User: The target is the YabP/YqfC family sporulation protein from Enterocloster, possibly just one domain of it.
Target sequence: MGENKKRQRAAALGLPGDVVYGDVLVSFVGNRSVYVENYRNILFYTDTLIRIQAKTCKVIIRGKQLQIAYFTGEAMKITGCIGALEFAV
Starting binder, a 92-residue minibinder: DSKTLIERFMEVFELFKEIEETIEKIREGKNIEENKKKLIKLLERAIELEDKAYEAFKNANLSSEERKQANIYKLIVEKAMKTFLEALKELQ

Here is the predicted structure of the unmutated complex.
């Protein structure tokens, strides 16, 4: 994940505070790709369910044929047929 | 062994849930010494399961895509385990 791509996602969200507070950032390309930044851990990963721990919440992604296409220390890309995203505390 | 990559890592993910719950109980002051001992046992079990999964995928004839996914699972587990071990140090 390049620095320019991270800046693009932050700008797309329009939330400077998310950069300051380390909030989880979620960016979609339709229902086929989701990018997640500023997460802490991935705690469950199957082809229908991915559970991600962030600082103040959990991000739960449900769908079909879900795959983590790439994963770095603080950013990941998920592909597949995304059906739902839920924030849980 | 006929287990899929997902099945092998599922056992580890179930332990992650229990590890998180145990850490939370310790931070809440509940049965601190008992839960510290439980946390150590859970981490030891997770390491065992991770080693088994690693050996299985290392010895398997995996497709390029399967090997890529196995490496992603390994990295996910390694990052989470590092976080849990750091939490154990803080709680001691």
């Amino acid at each position: 994940m390049g620095e320019n791509k991270k800046r693009q996602r932050a700008a797309a969200l329009g939330l400077p505070g998310d950069v300051v507070y380390g909030d989880v950032l979620v960016s979609f390309v339709g229902n086929r790709s989701v990018y997640v930044e500023n997460y802490r851990n991935i705690l469950f990963y199957t082809d229908t369910l991915i559970r991600i721990q962030a600082k103040t919440c959990k991000v739960i992604i449900r769908g079909k044929q879900l795959q983590i296409a790439y994963f770095t220390g603080e950013a990941m890309k998920i592909t597949g047929c995304i059906g739902a995203l839920e924030f849980a505390v | 062994d006929s287990k899929t990559l997902i099945e092998r890592f599922m056992e580890v993910f179930e332990l992650f849930k229990e590890i998180e719950e145990t850490i939370e109980k310790i931070r809440e002051g509940k049965n601190i010494e008992e839960n510290k001992k439980k946390l150590i046992k859970l981490l030891e079990r997770a390491i065992e399961l991770e080693d088994k999964a690693y050996e299985a995928f290392k010895n398997a004839n995996l497709s390029s895509e399967e090997r890529k996914q196995a490496n992603i699972y390994k990295l996910i587990v390694e990052k989470a385990m590092k976080t849990f071990l750091e939490a154990l140090k803080e709680l001691q």
Whenever binding is called better or worse here, the verdict comes from scoring a modelled interface; the structures are modelled too, and nothing has been measured. The first variant changes the binder's Ala80 to Gly. What was Ala80 doing?

Reply: Ala80 sits on helix 3 and makes only marginal contact with the target's Asn41. The predicted effect of the change is negative, though not drastic. The model no longer settles on a reliable docked arrangement, so there are no new contacts to read. Glycine makes helices more flexible, which may cost more here than the lost methyl group.

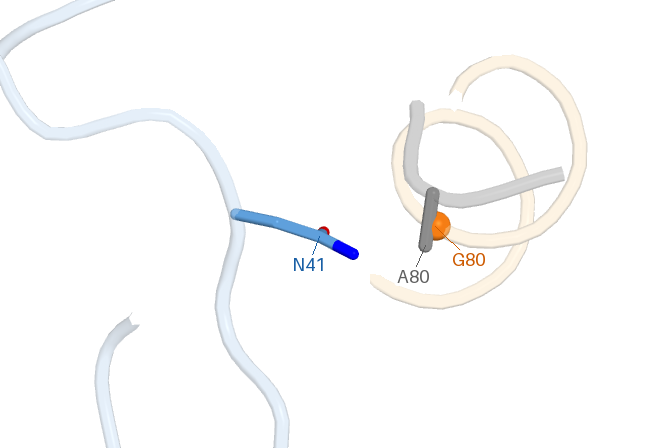
Ala80 to Gly on the binder, beside target Asn41, with the old side chain in gray, the new residue in orange and the target in blue. Here and below, any dashes link polar atoms that lie close in one sampled model; only those that persist from model to model count as bonds in the text.

User: So Ala80 stays. The next variant makes three changes: Ile6 to Met and Phe13 to Tyr on helix 1, and Leu75 to Val on helix 3. What do those residues touch?

Reply: Ile6 packs against target Thr46, Phe13 lies across target Leu43, Phe44 and Tyr45, and Leu75 rests on target Phe71. With all three changed, the modelled interaction gets much weaker, and no dependable pose remains. Tyr adds a polar hydroxyl where Phe13 was purely greasy, and Val is shorter than Leu; either could hurt, but the variant can't say which change matters most.

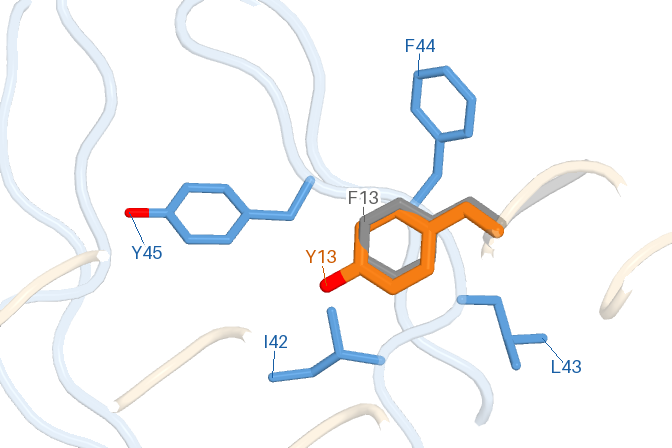
Phe13 to Tyr on the binder, laid onto the earlier design's pose, with target Ile42, Leu43, Phe44 and Tyr45.

User: Back to the starting design, then. What about Tyr73 to His, on helix 3?

Reply: Tyr73 packs on target Tyr45, and its side chain also hydrogen-bonds to that residue's backbone. The change is predicted to be helpful, by a clear margin, so His73 joins the current lead. His73 still packs on Tyr45, but the hydrogen bond is gone. The contacts alone therefore don't explain the gain; perhaps a smaller aromatic ring simply fits better there.

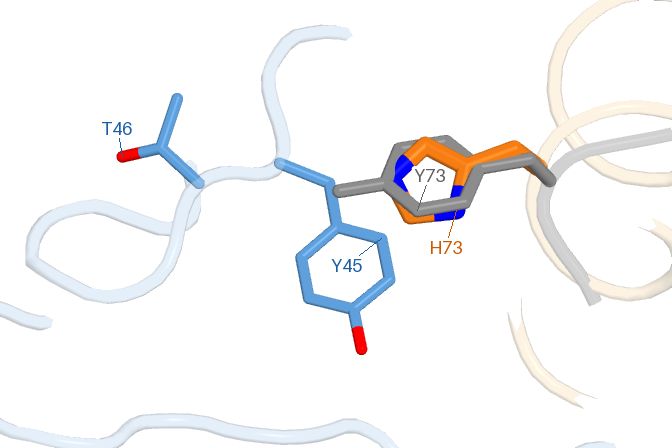
Tyr73 to His on the binder, with target Tyr45 and Thr46.

User: With His73 in place, the next variant changes its neighbour, Ile72, to Met. Both are hydrophobic. Does the swap matter?

Reply: Ile72 packs on target Ile68 and Phe71. Changing it alone is predicted to be very harmful, and the model loses its confident placement of the binder. Met is longer and more flexible than Ile, so it may not fill the same space well in this setting.

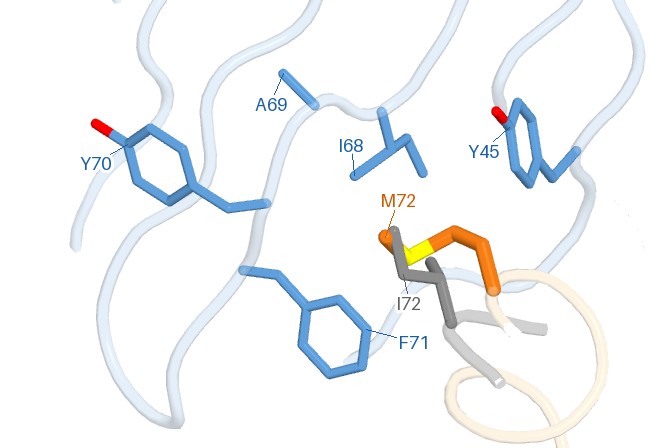
Ile72 to Met on the binder, with target Tyr45, Ile68, Ala69, Tyr70 and Phe71.

User: Ile72 stays for now. On helix 1, what if Glu20 becomes Trp?

Reply: Glu20 does two jobs in the current lead: it packs on target Leu43 and forms salt bridges with target Arg51 and Lys58. For Trp, the predicted effect is strongly negative, with no trustworthy pose to inspect. The likely reason is that Trp removes the negative charge facing two positive residues and brings in a much larger side chain.

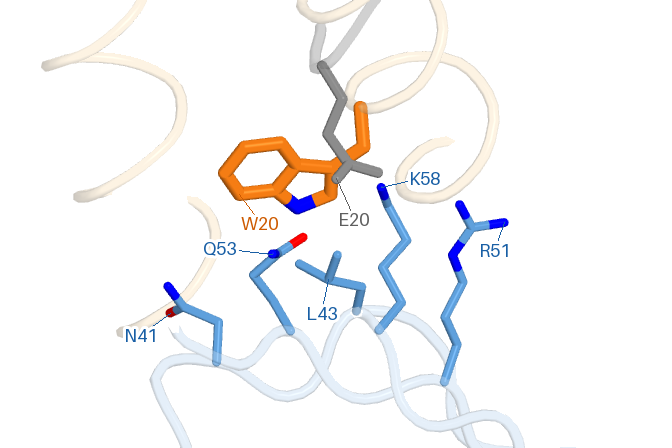
Glu20 to Trp on the binder, with target Asn41, Leu43, Arg51, Gln53 and Lys58.

User: Glu20 is kept. Now three changes on helix 3 at once: Ile72 to Met again, with Lys79 to Phe and Ala80 to Ser. What is there beforehand?

Reply: Ile72 packs on target Ile68 and Phe71, the Lys79 side chain hydrogen-bonds to the backbone of target Arg40 and Gly73, and Ala80 only grazes target Asn41 and Leu43. Together, the changes make the modelled interaction much stronger, and all three enter the current lead.

Met72 now packs on target Tyr45 and Phe71. Phe79 covers target Tyr39, Ile42, Phe71 and Gly73, while the Ser80 side chain hydrogen-bonds to Asn41 and to the backbone of Ile42. Elsewhere, Glu20 gives up its salt bridge with Arg51. More hydrophobic cover plus a small polar contact plausibly accounts for the gain, but the three changes aren't separated. Met72 failed alone, so its effect seems to depend on its surroundings.

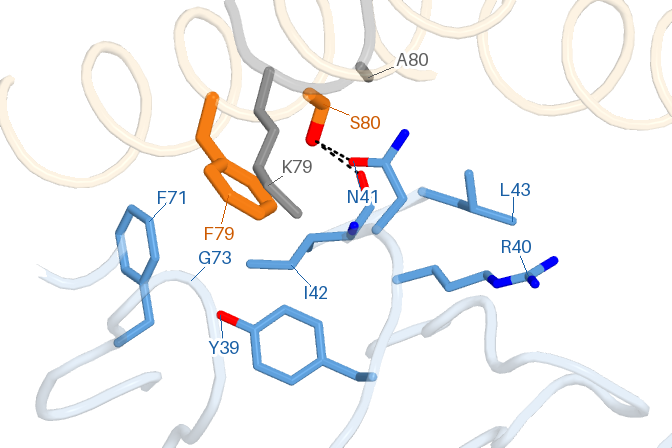
Lys79 to Phe and Ala80 to Ser on the binder, with target Tyr39, Arg40, Asn41, Ile42, Leu43, Phe71 and Gly73.

User: From that new lead, a variant changes Met10 to Ala and Glu20 to Asn on helix 1, and Phe79 to Ile on helix 3. What is at stake?

Reply: Met10 packs on target Phe44, Glu20 on target Leu43 and Gln53, and Phe79 on target Tyr39, Ile42, Phe71 and Gly73. The modelled interaction becomes far weaker, without a confident arrangement. All three replacements are smaller, so lost contact area is a reasonable inference, though the blame can't be divided among them.

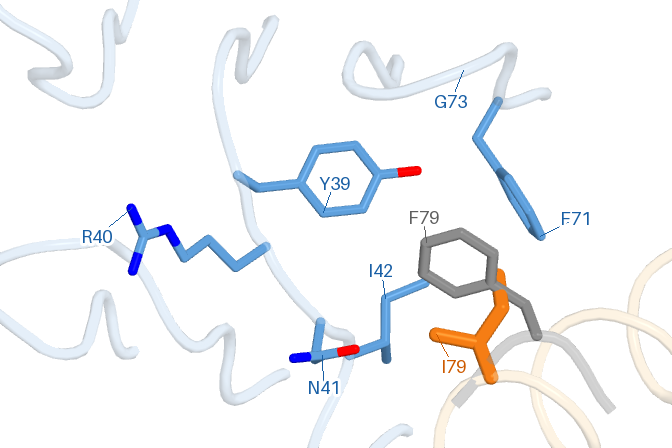
Phe79 to Ile on the binder, with target Tyr39, Arg40, Asn41, Ile42, Phe71 and Gly73.

User: None of those is carried over. How about Glu20 to Gln together with Ser80 to Ala?

Reply: Glu20 packs on target Leu43 and Gln53; the Ser80 side chain hydrogen-bonds to target Asn41 and to the backbone of target Ile42. This pair is predicted to be severely harmful, and the docking becomes uncertain. Ala can't make Ser80's side-chain hydrogen bonds, which may be part of the cost, but the pair alone doesn't show which change is responsible.

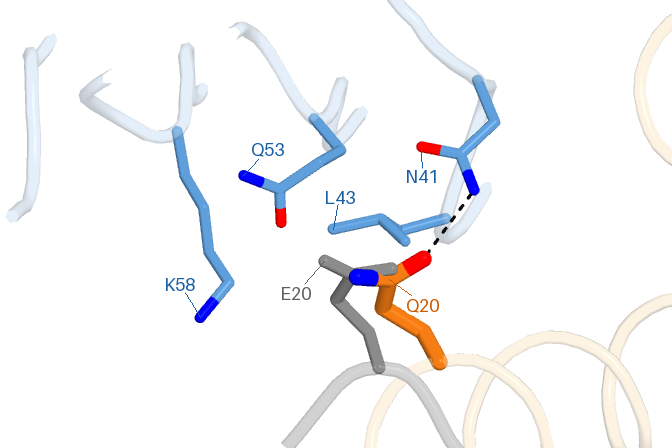
Glu20 to Gln on the binder, with target Asn41, Leu43, Gln53 and Lys58.

User: Both revert. Next come Phe16 to Leu on helix 1 and Ser80 to Met on helix 3. Could a greasier residue 80 work?

Reply: Phe16 packs on target Leu43, and Ser80 has the hydrogen bonds just described. The predicted effect is strongly negative. Here the contacts can be read: Leu16 no longer reaches the target steadily, while Met80 packs on target Ile42 and Leu43 but forms no hydrogen bonds. Phe13 also loses its contact with Leu43. The new packing apparently doesn't repay what is lost, though the two changes remain entangled.

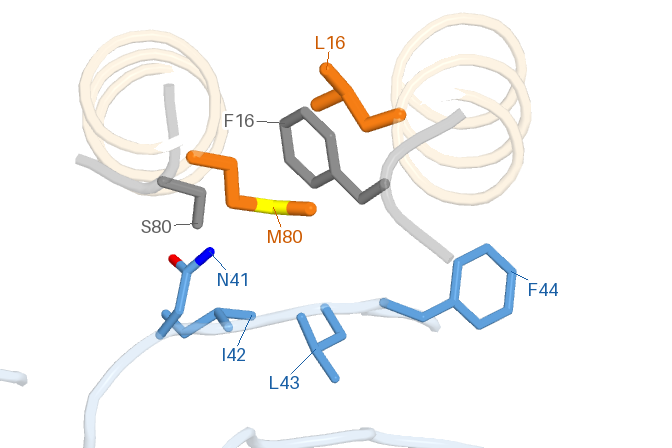
Phe16 to Leu and Ser80 to Met on the binder, with target Asn41, Ile42, Leu43 and Phe44.

User: Phe16 and Ser80 stay. What about Glu24 to Lys on helix 1, with Phe79 to Val on helix 3?

Reply: Glu24 forms a salt bridge with target Lys58, and Phe79 packs on target Tyr39, Ile42, Phe71 and Gly73. The pair is predicted to be very damaging, leaving no pose worth interpreting. Lys24 would put positive charge near positive Lys58, and Val79 offers much less surface than Phe. Both are plausible causes; neither is isolated.

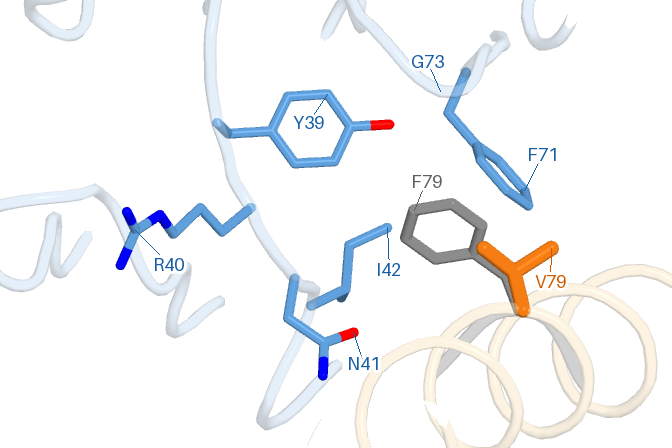
Phe79 to Val on the binder, laid onto the earlier design's pose, with target Tyr39, Arg40, Asn41, Ile42, Phe71 and Gly73.

User: The current lead is unchanged, then. What does Lys82 to Met do, further along helix 3?

Reply: Lys82 has no lasting contact with the target. Even so, the modelled interaction gets weaker, by a plain but not extreme amount. Met82 makes no steady contact either, so the interface doesn't explain the drop.

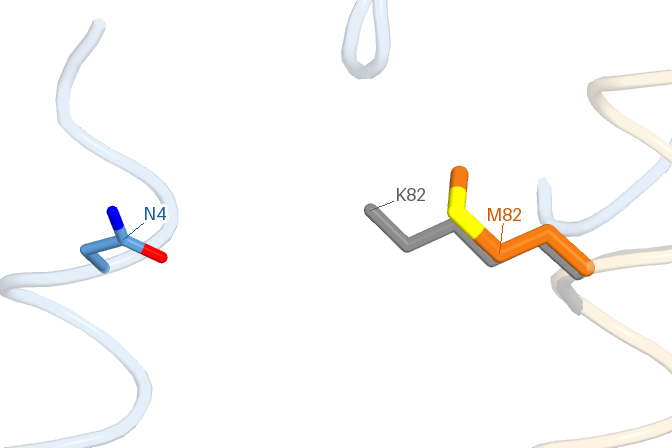
Lys82 to Met on the binder, with target Asn4.

User: Lys82 remains. Now two Phe residues change: Phe16 to Ile on helix 1 and Phe84 to Ser on helix 3. Do they share a partner?

Reply: Yes, both pack on target Leu43. Losing both rings is predicted to be highly unfavorable. Neither Ile16 nor Ser84 holds a steady target contact, and Glu20 also loses its packing on Leu43 and Gln53. Some new contacts form, including Phe13 on target Ile42, but they don't compensate. Reduced hydrophobic cover over Leu43 is the likely problem, with the two positions' shares unknown.

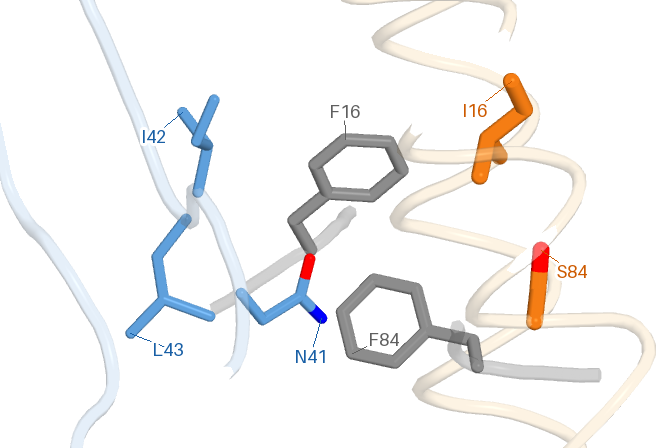
Phe16 to Ile and Phe84 to Ser on the binder, with target Asn41, Ile42 and Leu43.

User: Both Phe residues are restored. Glu20 to Gln returns, this time with Lys17 to Met, also on helix 1. What do the old residues do?

Reply: Lys17 has no steady target contact, while Glu20 packs on target Leu43 and Gln53. The pair is predicted to be helpful, a clear improvement, and both changes join the current lead. Met17 now packs on target Phe44 and Arg51, and Gln20 keeps the same two partners as Glu20. Added hydrophobic contact from Met17 is the visible difference, although the pair isn't separated. It also shows that Gln20 can sit in a strong predicted design.

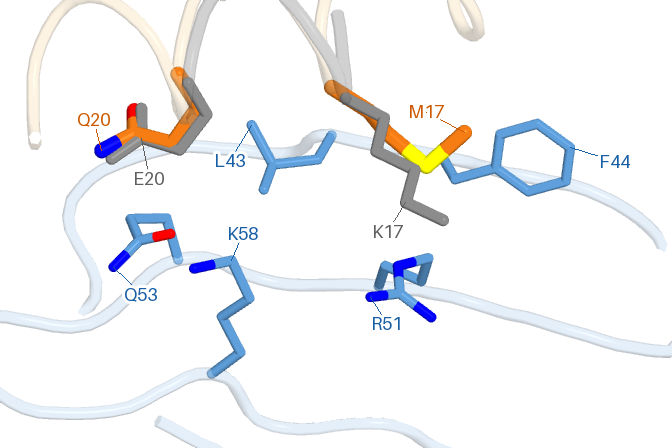
Lys17 to Met and Glu20 to Gln on the binder, with target Leu43, Phe44, Arg51, Gln53 and Lys58.

User: Starting from that lead, what about Phe13 to Trp and Ser80 to Arg?

Reply: Phe13 packs on target Leu43, Phe44 and Tyr45, and Ser80 hydrogen-bonds to target Asn41 and the backbone of Ile42. The predicted effect is heavily negative, and the binder's placement can no longer be trusted. Both newcomers are considerably larger, so crowding is a fair guess, but not one that singles out either position.

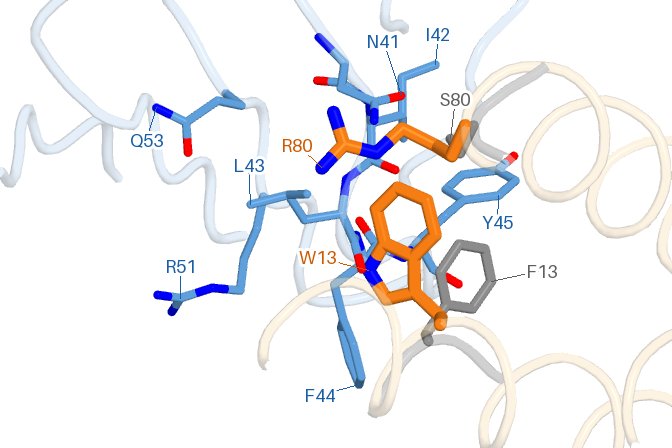
Phe13 to Trp and Ser80 to Arg on the binder, with target Asn41, Ile42, Leu43, Phe44, Tyr45, Arg51 and Gln53.

User: Those are dropped. The next variant puts Glu back at position 20 and changes Ile76 to Phe on helix 3. Does a bigger residue 76 gain contacts?

Reply: Gln20 packs on target Leu43 and Gln53, and Ile76 on target Ile42, Tyr45, Ile68 and Phe71. The modelled interaction gets much weaker, yet both new residues keep exactly those partners. The losses are nearby: Glu24's salt bridge with Lys58, Met72's packing on Phe71 and Ser80's hydrogen bond to Asn41. The larger Phe76 may crowd the interface and disturb its neighbours, though the reversal at 20 could contribute.

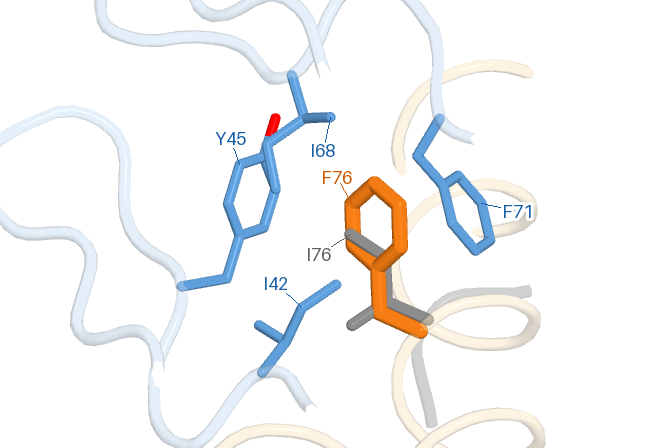
Ile76 to Phe on the binder, with target Ile42, Tyr45, Ile68 and Phe71.

User: Gln20 and Ile76 stay. What about Thr83 to Gly, near the end of helix 3?

Reply: Thr83 packs on target Asn41. The change is predicted to be harmful, to a moderate degree. Gly83 hardly reaches Asn41, which fits the loss of a side chain; extra helix flexibility may add to it.

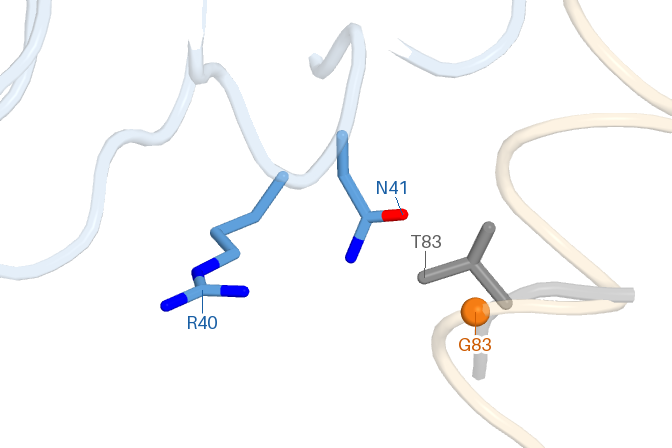
Thr83 to Gly on the binder, with target Arg40 and Asn41.

User: Thr83 is retained. Finally, what if Ile76 and Phe84 both become Val?

Reply: Ile76 packs on target Ile42, Tyr45, Ile68 and Phe71, and Phe84 on target Leu43. Trimming both is predicted to be very harmful, and the model can't place the binder reliably any more. Val is smaller than either original, so weaker hydrophobic filling is the natural inference, shared between two changes that aren't tested apart.

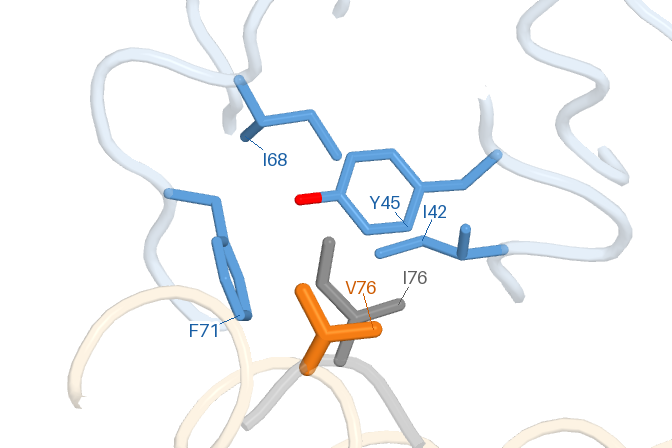
Ile76 to Val on the binder, with target Ile42, Tyr45, Ile68 and Phe71.

User: Which design ends up best?

Reply: The one carrying His73, Met72, Phe79, Ser80, Met17 and Gln20. Its predicted interaction is far stronger than the starting design's, with a confident modelled interface.
Final binder: DSKTLIERFMEVFELFMEIQETIEKIREGKNIEENKKKLIKLLERAIELEDKAYEAFKNANLSSEERKQANMHKLIVEFSMKTFLEALKELQ

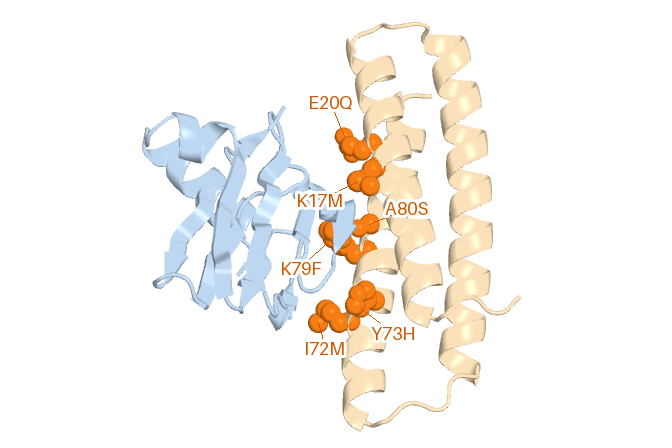
The whole final complex, with the target in pale blue, the binder in pale orange and the side chains that differ from the start as orange spheres.

User: What does this target want from a binder, then?

Reply: The predictions favor two helices laid over a largely hydrophobic, strand-rich face, with polar contacts at its margins.

On helix 3, Ile76 touches the most target residues: Ile42, Tyr45, Ile68 and Phe71. Variants with larger Phe or smaller Val there both fail, though each has a second change. Phe79 adds broad aromatic cover, and variants with Ile or Val there also fail in company. Position 80 favors a small polar Ser that can hydrogen-bond with Asn41; Ala, Met and Arg all appear in failed pairs. His73 suits Tyr45, the one helpful change tested alone. Met72 works beside Phe79 and Ser80 but failed without them, so it is best judged in context. Thr83 is worth keeping against Asn41, and so is Lys82, for reasons the contacts don't reveal.

On helix 1, the predictions favor Phe13 over target Leu43, Phe44 and Tyr45, with Met10 and Met17 adding hydrophobic contact around Phe44. Phe84, from helix 3, helps cover Leu43. Position 20 accepts Glu or Gln in strong predicted designs, but Trp fails badly there on its own. Near Lys58, an acidic residue such as Glu24 makes sense, and a positive one looks risky.

What to avoid, on these predictions, is glycine in helix 3, shaving down the hydrophobic core, and assuming that a bigger side chain will strengthen the modelled interaction. Where changes were made together, these remain leads to test one at a time.